The target is a bacterial glycosyl hydrolase family 31 C-terminal domain-containing protein.

Target sequence: MAHLHEQFSATILQLANESAHTGESIVRHMDYVFPHLGYANIKDQFMLGDSILVAPVLAQGAVTKTIHFPAGNWQGDDGSVVIGPKIAVVNAPIERLPWYRRLK

Starting minibinder sequence: QTANERIRKEFYKRAGKGERAGYEYLNEVLQGETGLPPIPLDEKTFEKLQEIRKNAKSPYQASSEMMAFSLDKMIEALKKRNQ

The predicted pose of the binder on its target:
């Protein structure tokens, strides 16, 4: 897990450097990046920048996660690809932080 | 007014009442944006945030880097909790 954590942390640091120049926050609510799609009340997933969706497993003991995917092709940390828009239930085995990068 | 500028201004307003209040504000912002549980501001975390604040090249860089550090620690704590 150290390798995956280091890769994710490096991405956060890169976004922090960009944020210093643009004034945009590193962390953004789903509704901020994808307005007017019914995301205003989503409290358990967020964006890193405009293109990385993160859906932490907040419910203790859960091994699945229900994720709201906006339109686009989303490549997950597990190698899967999800085509939005859709709501999908994904496997979240212990220690997985579900995150997805928007492809193009 | 950008989101980073709003966060920076509020951070320094609260930090004027005591530096811990500024760092707790960052916890509040991140918890609201991510749903992640807040991190405790133990001595090591407090010292790291102070170091970031003192060494940053600008107030925008400081606020961005403090947010990045806090987010990373929140994710680390969540992973430990879920084990």
């Amino acid at each position: 897990m150290a390798h995956l954590h280091e890769q994710f942390s490096a991405t956060i640091l890169q976004l922090a450097n960009e944020s210093a120049h643009t004034g945009e926050s590193i962390v953004r609510h789903m509704d901020y990046v994808f307005p007017h799609l019914g995301y205003a009340n989503i409290k358990d997933q967020f964006m890193l920048g405009d293109s990385i969706l993160v859906a932490p497993v907040l419910a203790q003991g859960a091994v699945t996660k229900t994720i709201h995917f906006p339109a686009g092709n989303w490549q997950g940390d597990d190698g899967s690809v999800v085509i939005g828009p859709k709501i999908a239930v994904v496997n979240a085995p212990i220690e997985r932080l579900p995150w997805y990068r928007r492809l193009k | 007014q950008t989101a980073n500028e709003r966060i920076r201004k509020e951070f320094y307003k609260r930090a004027g009442k005591g530096e811990r209040a500024g760092y707790e504000y960052l916890n509040e912002v991140l918890q609201g944006e991510t749903g992640l549980p807040p991190i405790p501001l133990d001595e090591k975390t407090f010292e790291k945030l102070q170091e970031i604040r003192k060494n940053a090249k600008s107030p925008y860089q400081a606020s961005s880097e403090m947010m990045a550090f806090s987010l990373d620690k929140m994710i680390e704590a969540l992973k430990k909790r879920n084990q």

Every structure and outcome below is a computed prediction, and none has been measured in an experiment.

## Mutant 1: position 71

Is Leu71→Met predicted to impair binding to the target? Yes, severely, compared with the reference, meaning the best design so far, which here is the starting binder.

Leu71, in the binder's fourth helix, rests against the target's Ile12 and Val27. Methionine keeps these contacts and reaches on to the target's Phe46 and Leu48. Elsewhere, the binder's Glu33 and Arg81 lose hydrogen bonds to the backbone of target residues His29 and Val57, respectively. Branched leucine may fit this hydrophobic patch better than a longer, more flexible chain, even one that touches more of it. Leu71 stays.

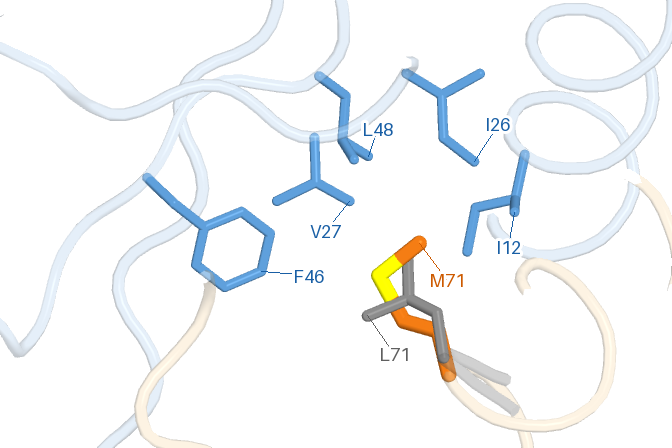
Leu71→Met, with the old side chain in gray, the new one in orange and the target's Ile12, Ile26, Val27, Phe46 and Leu48 in blue. Throughout, dashed lines are the polar contacts of just the one model drawn; the text follows the consensus of the predictions, so the two can differ.

## Mutant 2: position 72

What is the computed consequence of Asp72→Asn for binding? It is essentially unaltered.

Asp72, also in the fourth helix, hydrogen-bonds to the target's Ser9. Asparagine, similar in size but uncharged, gives up that bond and leans on the target's Ile12. The binder's Thr34 gains contact with target Val27, while its Glu33 loses the bond to the target's His29 backbone. Neither the negative charge nor the Ser9 bond appears essential. The reference is unchanged.

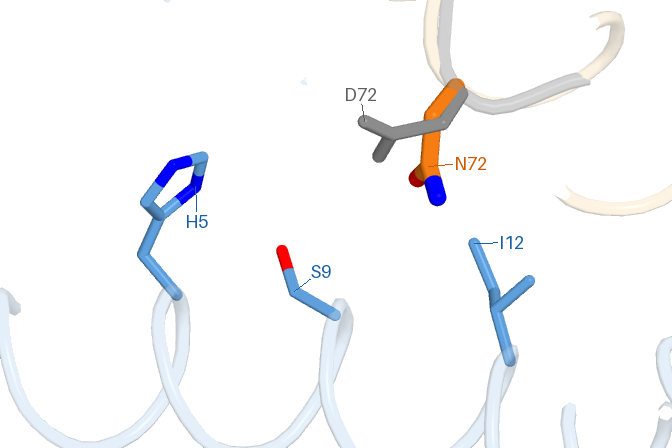
Asp72→Asn beside the target's His5, Ser9 and Ile12.

## Mutant 3: position 83

Would Gln83→Met be expected to make binding worse or better? Neither, to any clear degree.

The binder's last residue, Gln83, lies against Glu95 in a target loop and hydrogen-bonds to it. Methionine cannot make that bond and settles on the neighbouring target residue, Ile94. A polar contact is traded for a hydrophobic one, which suggests that this end of the chain tolerates either. The swap is not kept.

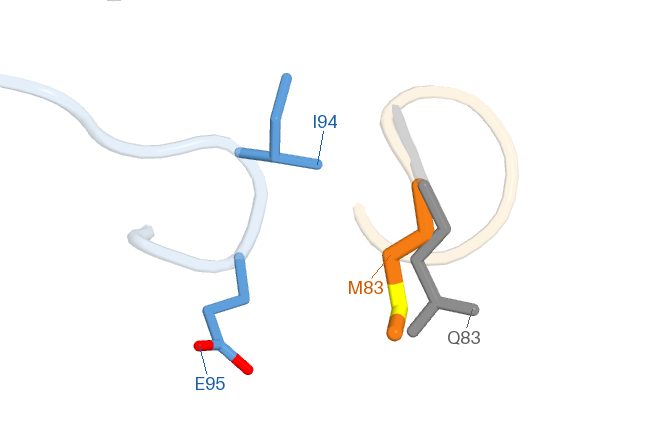
Gln83→Met with the target's Ile94 and Glu95.

## Mutant 4: positions 36 and 78

Does Leu36→Val/Leu78→Gln weaken predicted binding? Yes, it does.

At binder loop position 36, valine touches the target's Pro56 just as leucine does. In the fourth helix, Leu78 covers the target's Pro56 and Leu58, whereas glutamine keeps Pro56, loses Leu58 and hydrogen-bonds to the target's Val57 backbone. Nearby, the binder's Arg81 loses its bond to the target's Leu58 backbone and its contact with Gln60. The binder's Asn82 exchanges its bond to the Val57 backbone for contact with target Ile94.

A polar group on this hydrophobic stretch of loop is a plausible cause, but the effects of the two swaps cannot be separated. Both leucines stay.

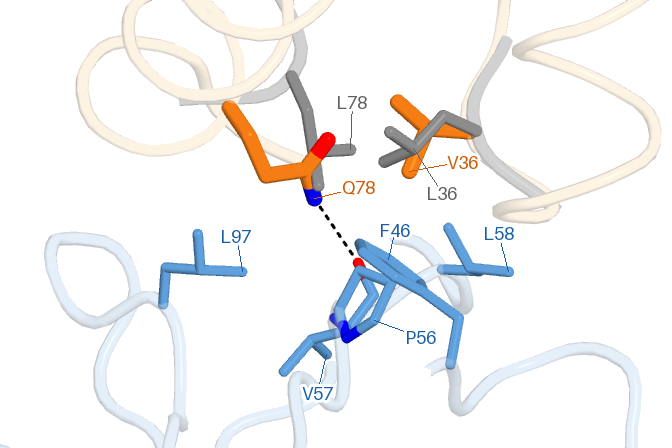
Leu78→Gln and Leu36→Val near the target's Phe46, Pro56, Val57, Leu58 and Leu97.

## Mutant 5: position 61

How does Gln61→Thr affect modelled binding? It reduces it sharply.

Gln61, early in the binder's fourth helix, hydrogen-bonds to the target's Asn17 and lies against Ala20. The mutant cannot be placed reliably on the target, so its contacts are unknown. Threonine is shorter and branches next to the backbone, which tends to suit helices poorly. Lost reach or a disturbed helix could be responsible, though both are conjecture. Gln61 is retained.

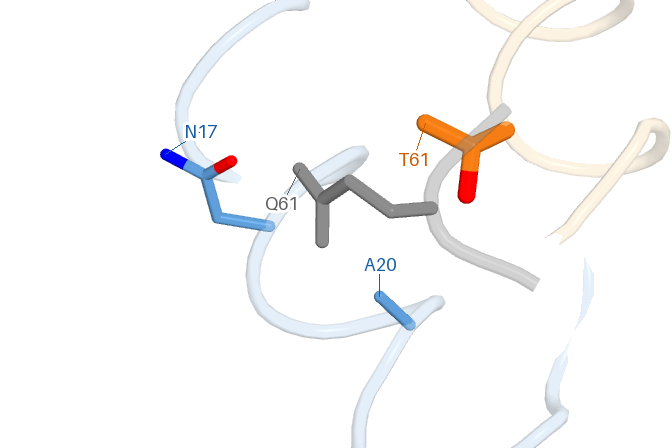
Gln61→Thr laid onto the earlier design's pose, beside the target's Asn17 and Ala20.

## Mutant 6: position 72

Hypothetically, would Asp72→Met make this binder worse or better? Better, according to the prediction.

In place of aspartate's hydrogen bond to the target's Ser9, methionine lies along the target helix, touching Ser9, Ile12 and Leu13. The binder's Thr34 gains contact with target Val27 as its Glu33 loses it. The binder's Ser64 gains a bond to the target's Ala16 backbone, and its Gln61 loses the bond to target Asn17, so that bond is evidently dispensable.

A long side chain probably covers this largely nonpolar surface better than short aspartate or asparagine can. This mutant becomes the reference.

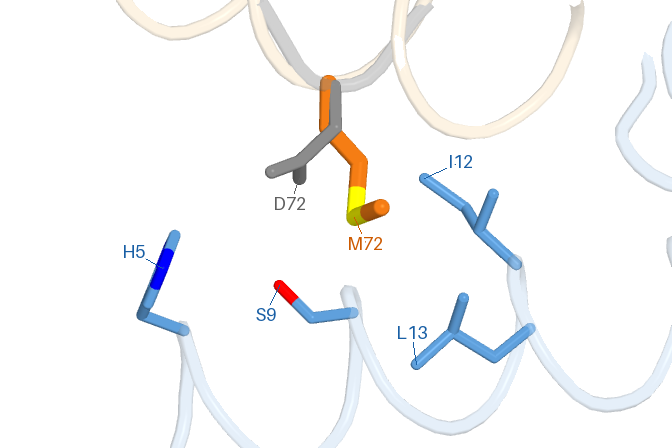
Asp72→Met against the target's His5, Ser9, Ile12 and Leu13.

## Mutant 7: position 60

Is Tyr60→Val expected to impair binding? No, binding is left about as it was.

Tyr60, near the start of the binder's fourth helix, only grazes the target's Ala20. Valine makes steadier contact with it, and the binder's Ser64 trades its bond to the target's Ala16 backbone for one to Ser19. The aromatic ring seems unnecessary, yet firmer contact with Ala20 brings no clear gain. Tyr60 remains in the reference.

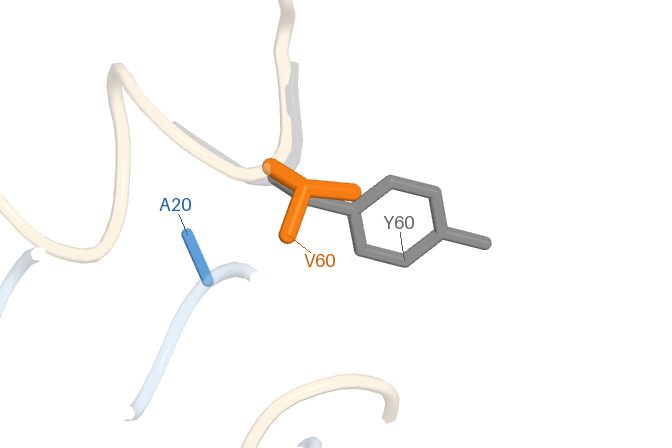
Tyr60→Val next to the target's Ala20.

## Mutant 8: position 79

What does Lys79→Gln do to predicted binding? It makes little difference.

Lys79, late in the binder's fourth helix, brushes the target's Glu95 and Leu97. Glutamine removes the positive charge and forms a hydrogen bond to the Glu95 backbone. At the rim of an interface, where water competes for polar groups, such a bond may be worth little. The swap is set aside.

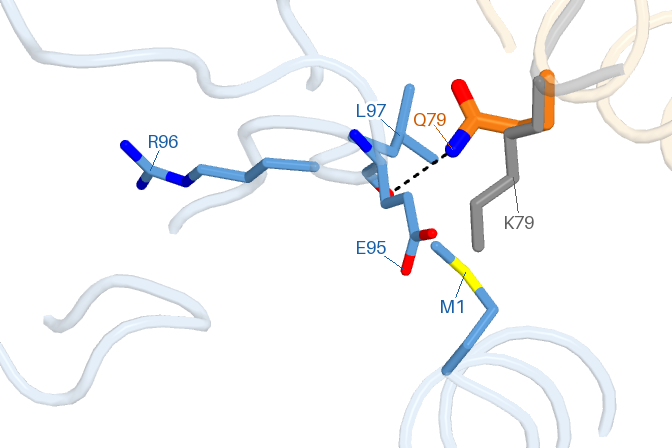
Lys79→Gln near the target's Met1, Glu95, Arg96 and Leu97.

## Mutant 9: positions 27 and 60

Would Asn27→Met/Tyr60→Glu leave modelled binding worse or better? Better.

Position 27, in the binder's second helix, has no lasting contact with the target as either asparagine or methionine. Glu60 sits against the target's Ala20, which tyrosine only skims. In the binder's first helix, Asn4 gains hydrogen bonds to the backbone of the target's Gly23 and Glu24.

Valine also reached Ala20 without benefit, so that contact alone is an unlikely explanation. Methionine favors helices, and glutamate suits a helix's first turn, so either might steady the binder, but neither can be credited individually. Both swaps enter the reference.

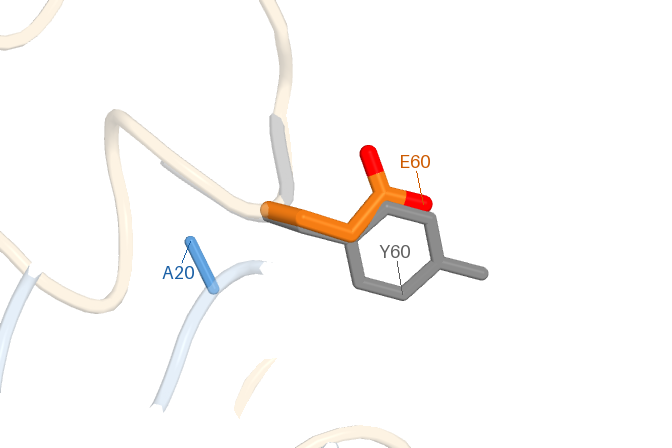
Tyr60→Glu beside the target's Ala20.

## Mutant 10: position 63

Does Ser63→His impair binding in the prediction? No, it improves it.

Position 63 is in the binder's fourth helix, and neither serine nor histidine there makes sustained contact with the target. The contacts do not explain the gain. An indirect effect on how the helix sits within the binder is one possibility. His63 is carried into the new reference.

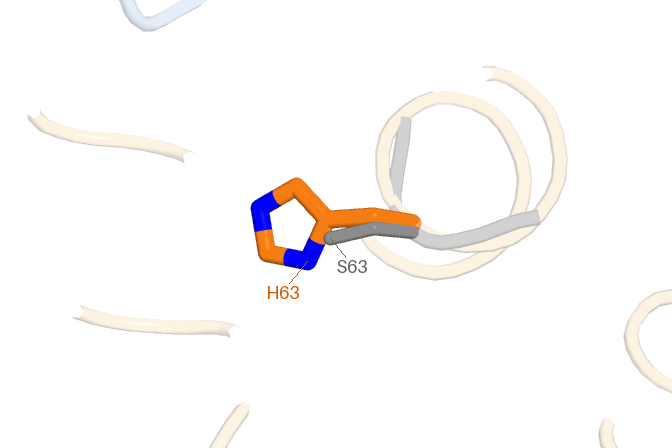
Ser63→His, with no target residue close enough to be drawn.

## Mutant 11: positions 33 and 78

What is the predicted effect of Glu33→Asp/Leu78→Ala? Binding is greatly reduced.

Glu33, in the binder's second helix, makes only glancing contact with the target's Val27, Arg28, His29 and Phe46. Aspartate is similarly loose, near the target's Val27, Gln45 and Phe46. The larger change is at binder position 78, where alanine is too short to reach the target's Pro56 and Leu58. The binder's Arg81 also loses its bonds to the target's Val57 and Leu58 backbone and its contact with Gln60.

Both mutants that replace Leu78 loosen Arg81 and fare worse, suggesting that the leucine anchors this end of the helix. Each carries a second swap, however, so the case is not settled. Neither swap is kept.

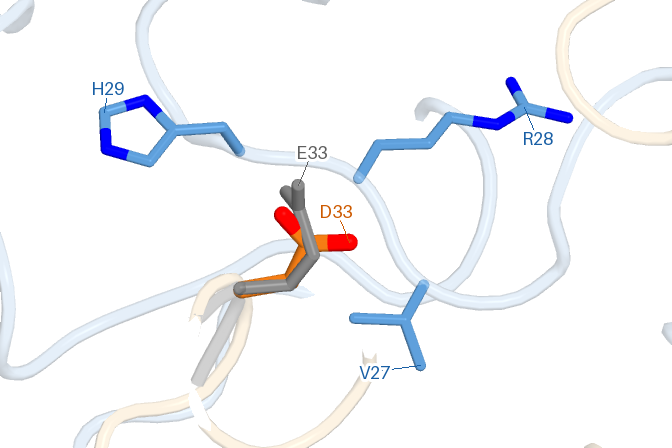
Glu33→Asp near the target's Val27, Arg28 and His29.

## Mutant 12: position 64

Would Ser64→Tyr be expected to help or hurt binding? It is predicted to hurt it badly.

In the reference, Ser64 of the fourth helix nestles against the target's Ala16 and Ala20, hydrogen-bonding to their backbone and to Ser19. Tyrosine touches all of these and the target's Ile26, but makes none of the bonds. The binder's Asn4 loses its bond to the target's Ser19 backbone and its backbone-to-backbone bond with Gly23, while its Glu60 comes away from Ala20.

The helices approach closely here, and the bulky ring probably wedges them apart. Ser64 stays.

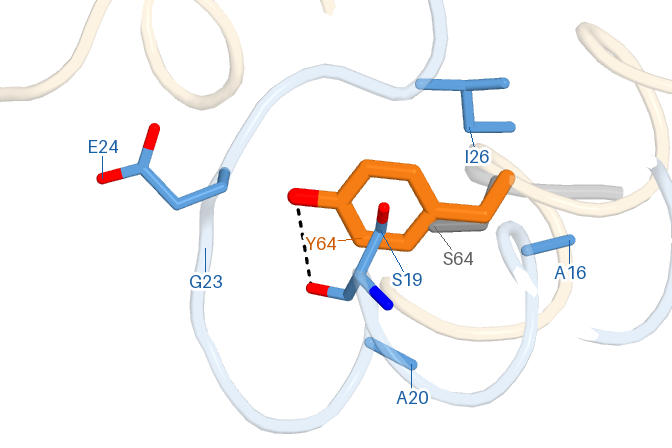
Ser64→Tyr among the target's Ala16, Ser19, Ala20, Gly23, Glu24 and Ile26.

## Mutant 13: positions 2 and 34

Is binding predicted to suffer from Thr2→Ser/Thr34→Ser? No, it remains roughly intact.

Each swap removes a methyl group. Near the binder's N-terminus, Ser2 touches the target's Gly23 as threonine does. In the second helix, Ser34 keeps contact with the target's Phe46 but loses Val27. The binder's Leu36 now also touches Phe46, which may compensate. The reference keeps both threonines.

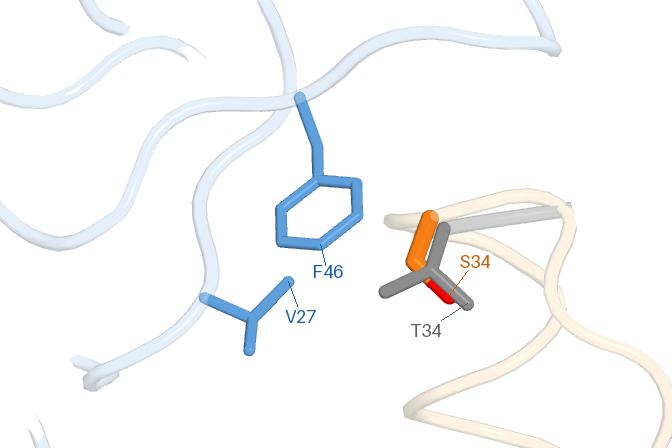
Thr34→Ser with the target's Val27 and Phe46.

## Mutant 14: position 72

What follows from Met72→Arg for computed binding? Very little changes.

In the current reference, the binder's Met72 rests on the target's Ile12, and arginine does the same. The binder's Leu71 loses contact with Ile12, and its Arg81 loses the bond to the target's Val57 backbone, without clear cost.

Arginine's long carbon stem can plausibly stand in for methionine while its charged tip stays in water. Across the residues tried here, length seems to matter more than being wholly nonpolar. Met72 is retained.

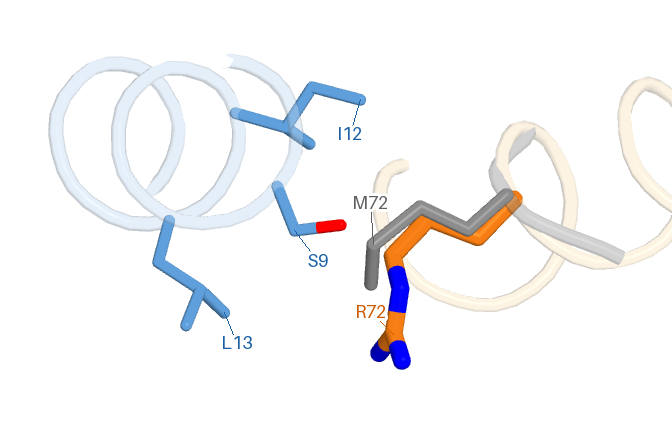
Met72→Arg beside the target's Ser9, Ile12 and Leu13.

## Mutant 15: position 30

Hypothetically, is the binder worse or better with Leu30→Arg? Worse, in the prediction.

Leu30, in the binder's second helix, lightly touches the target's Val27, and arginine presses on it more steadily. The binder's Lys79 gains contact with target Leu97, while its Arg81 loses the bond to the target's Val57 backbone. The previous mutant loses that bond harmlessly, so it is a weak explanation. A charge may be unwelcome beside hydrophobic Val27, or leucine may support the binder's own fold. Leu30 stays.

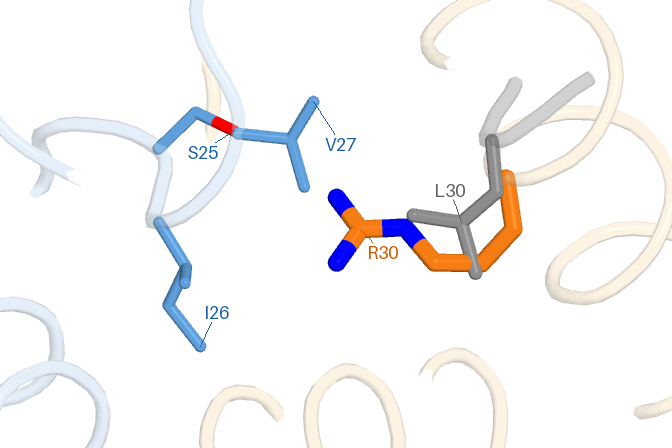
Leu30→Arg near the target's Ser25, Ile26 and Val27.

## Mutant 16: position 64

Does Ser64→Ala impair modelled binding? No, it stays about the same.

Alanine still fits against the target's Ala16 and Ala20, but lacks the hydroxyl that bonds to their backbone and to Ser19. The binder's Arg81 again loses its bond to the target's Val57 backbone. Since alanine is tolerated and tyrosine is not, small size appears to matter more here than hydrogen bonding. The reference keeps serine.

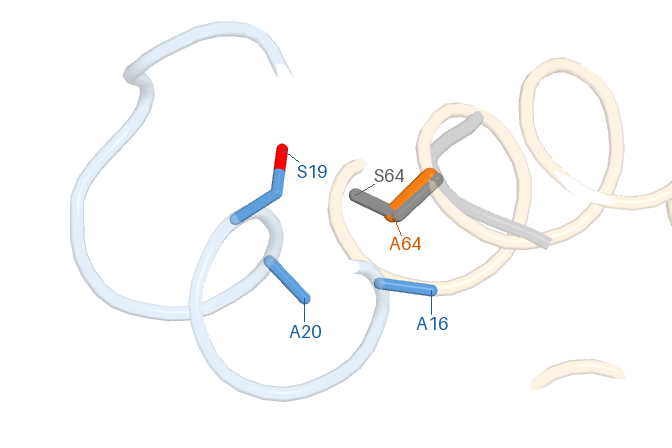
Ser64→Ala facing the target's Ala16, Ser19 and Ala20.

## What the predictions favor

The best design overall is mutant 10, which carries Asn27→Met/Tyr60→Glu/Ser63→His/Asp72→Met. It is predicted to bind far better than the starting binder, with a confidently modelled interface.

Final sequence: QTANERIRKEFYKRAGKGERAGYEYLMEVLQGETGLPPIPLDEKTFEKLQEIRKNAKSPEQAHSEMMAFSLMKMIEALKKRNQ

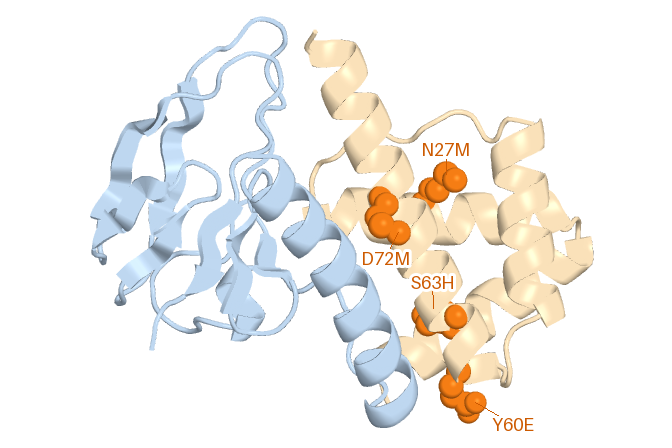
The whole final complex, with the target in pale blue, the binder in pale orange and the side chains that differ from the start as orange spheres.

The binder's fourth helix carries most of the interface. The predictions favor glutamine over threonine at 61, beside the target's Ala20, and a small residue, serine or alanine, at 64, facing Ala16 and Ala20. They favor leucine at 71, on the target's Ile12 and Val27, and a long side chain such as methionine or arginine at 72, over Ile12. Leucine also appears preferred at 78, on the target's Pro56 and Leu58, though that evidence comes from paired swaps.

Several contacts are present but untested by swaps. The binder's Ile75 meets the target's Phe8 and Leu97, its Asn4 bonds to Ser19, Gly23 and Glu24, and its Arg81 and Asn82 bond to the backbone around Val57. His63 and the Met27/Glu60 pair are favored for reasons the contacts leave unclear, while binder positions 2, 34, 79 and 83 tolerate the changes tried.

The predictions argue against bulk at binder position 64, threonine at 61, methionine at 71, arginine at 30 and, probably, a small or polar residue at 78. They favor side chains that fit the space available, and an extra contact or hydrogen bond is not in itself a sign of a better design.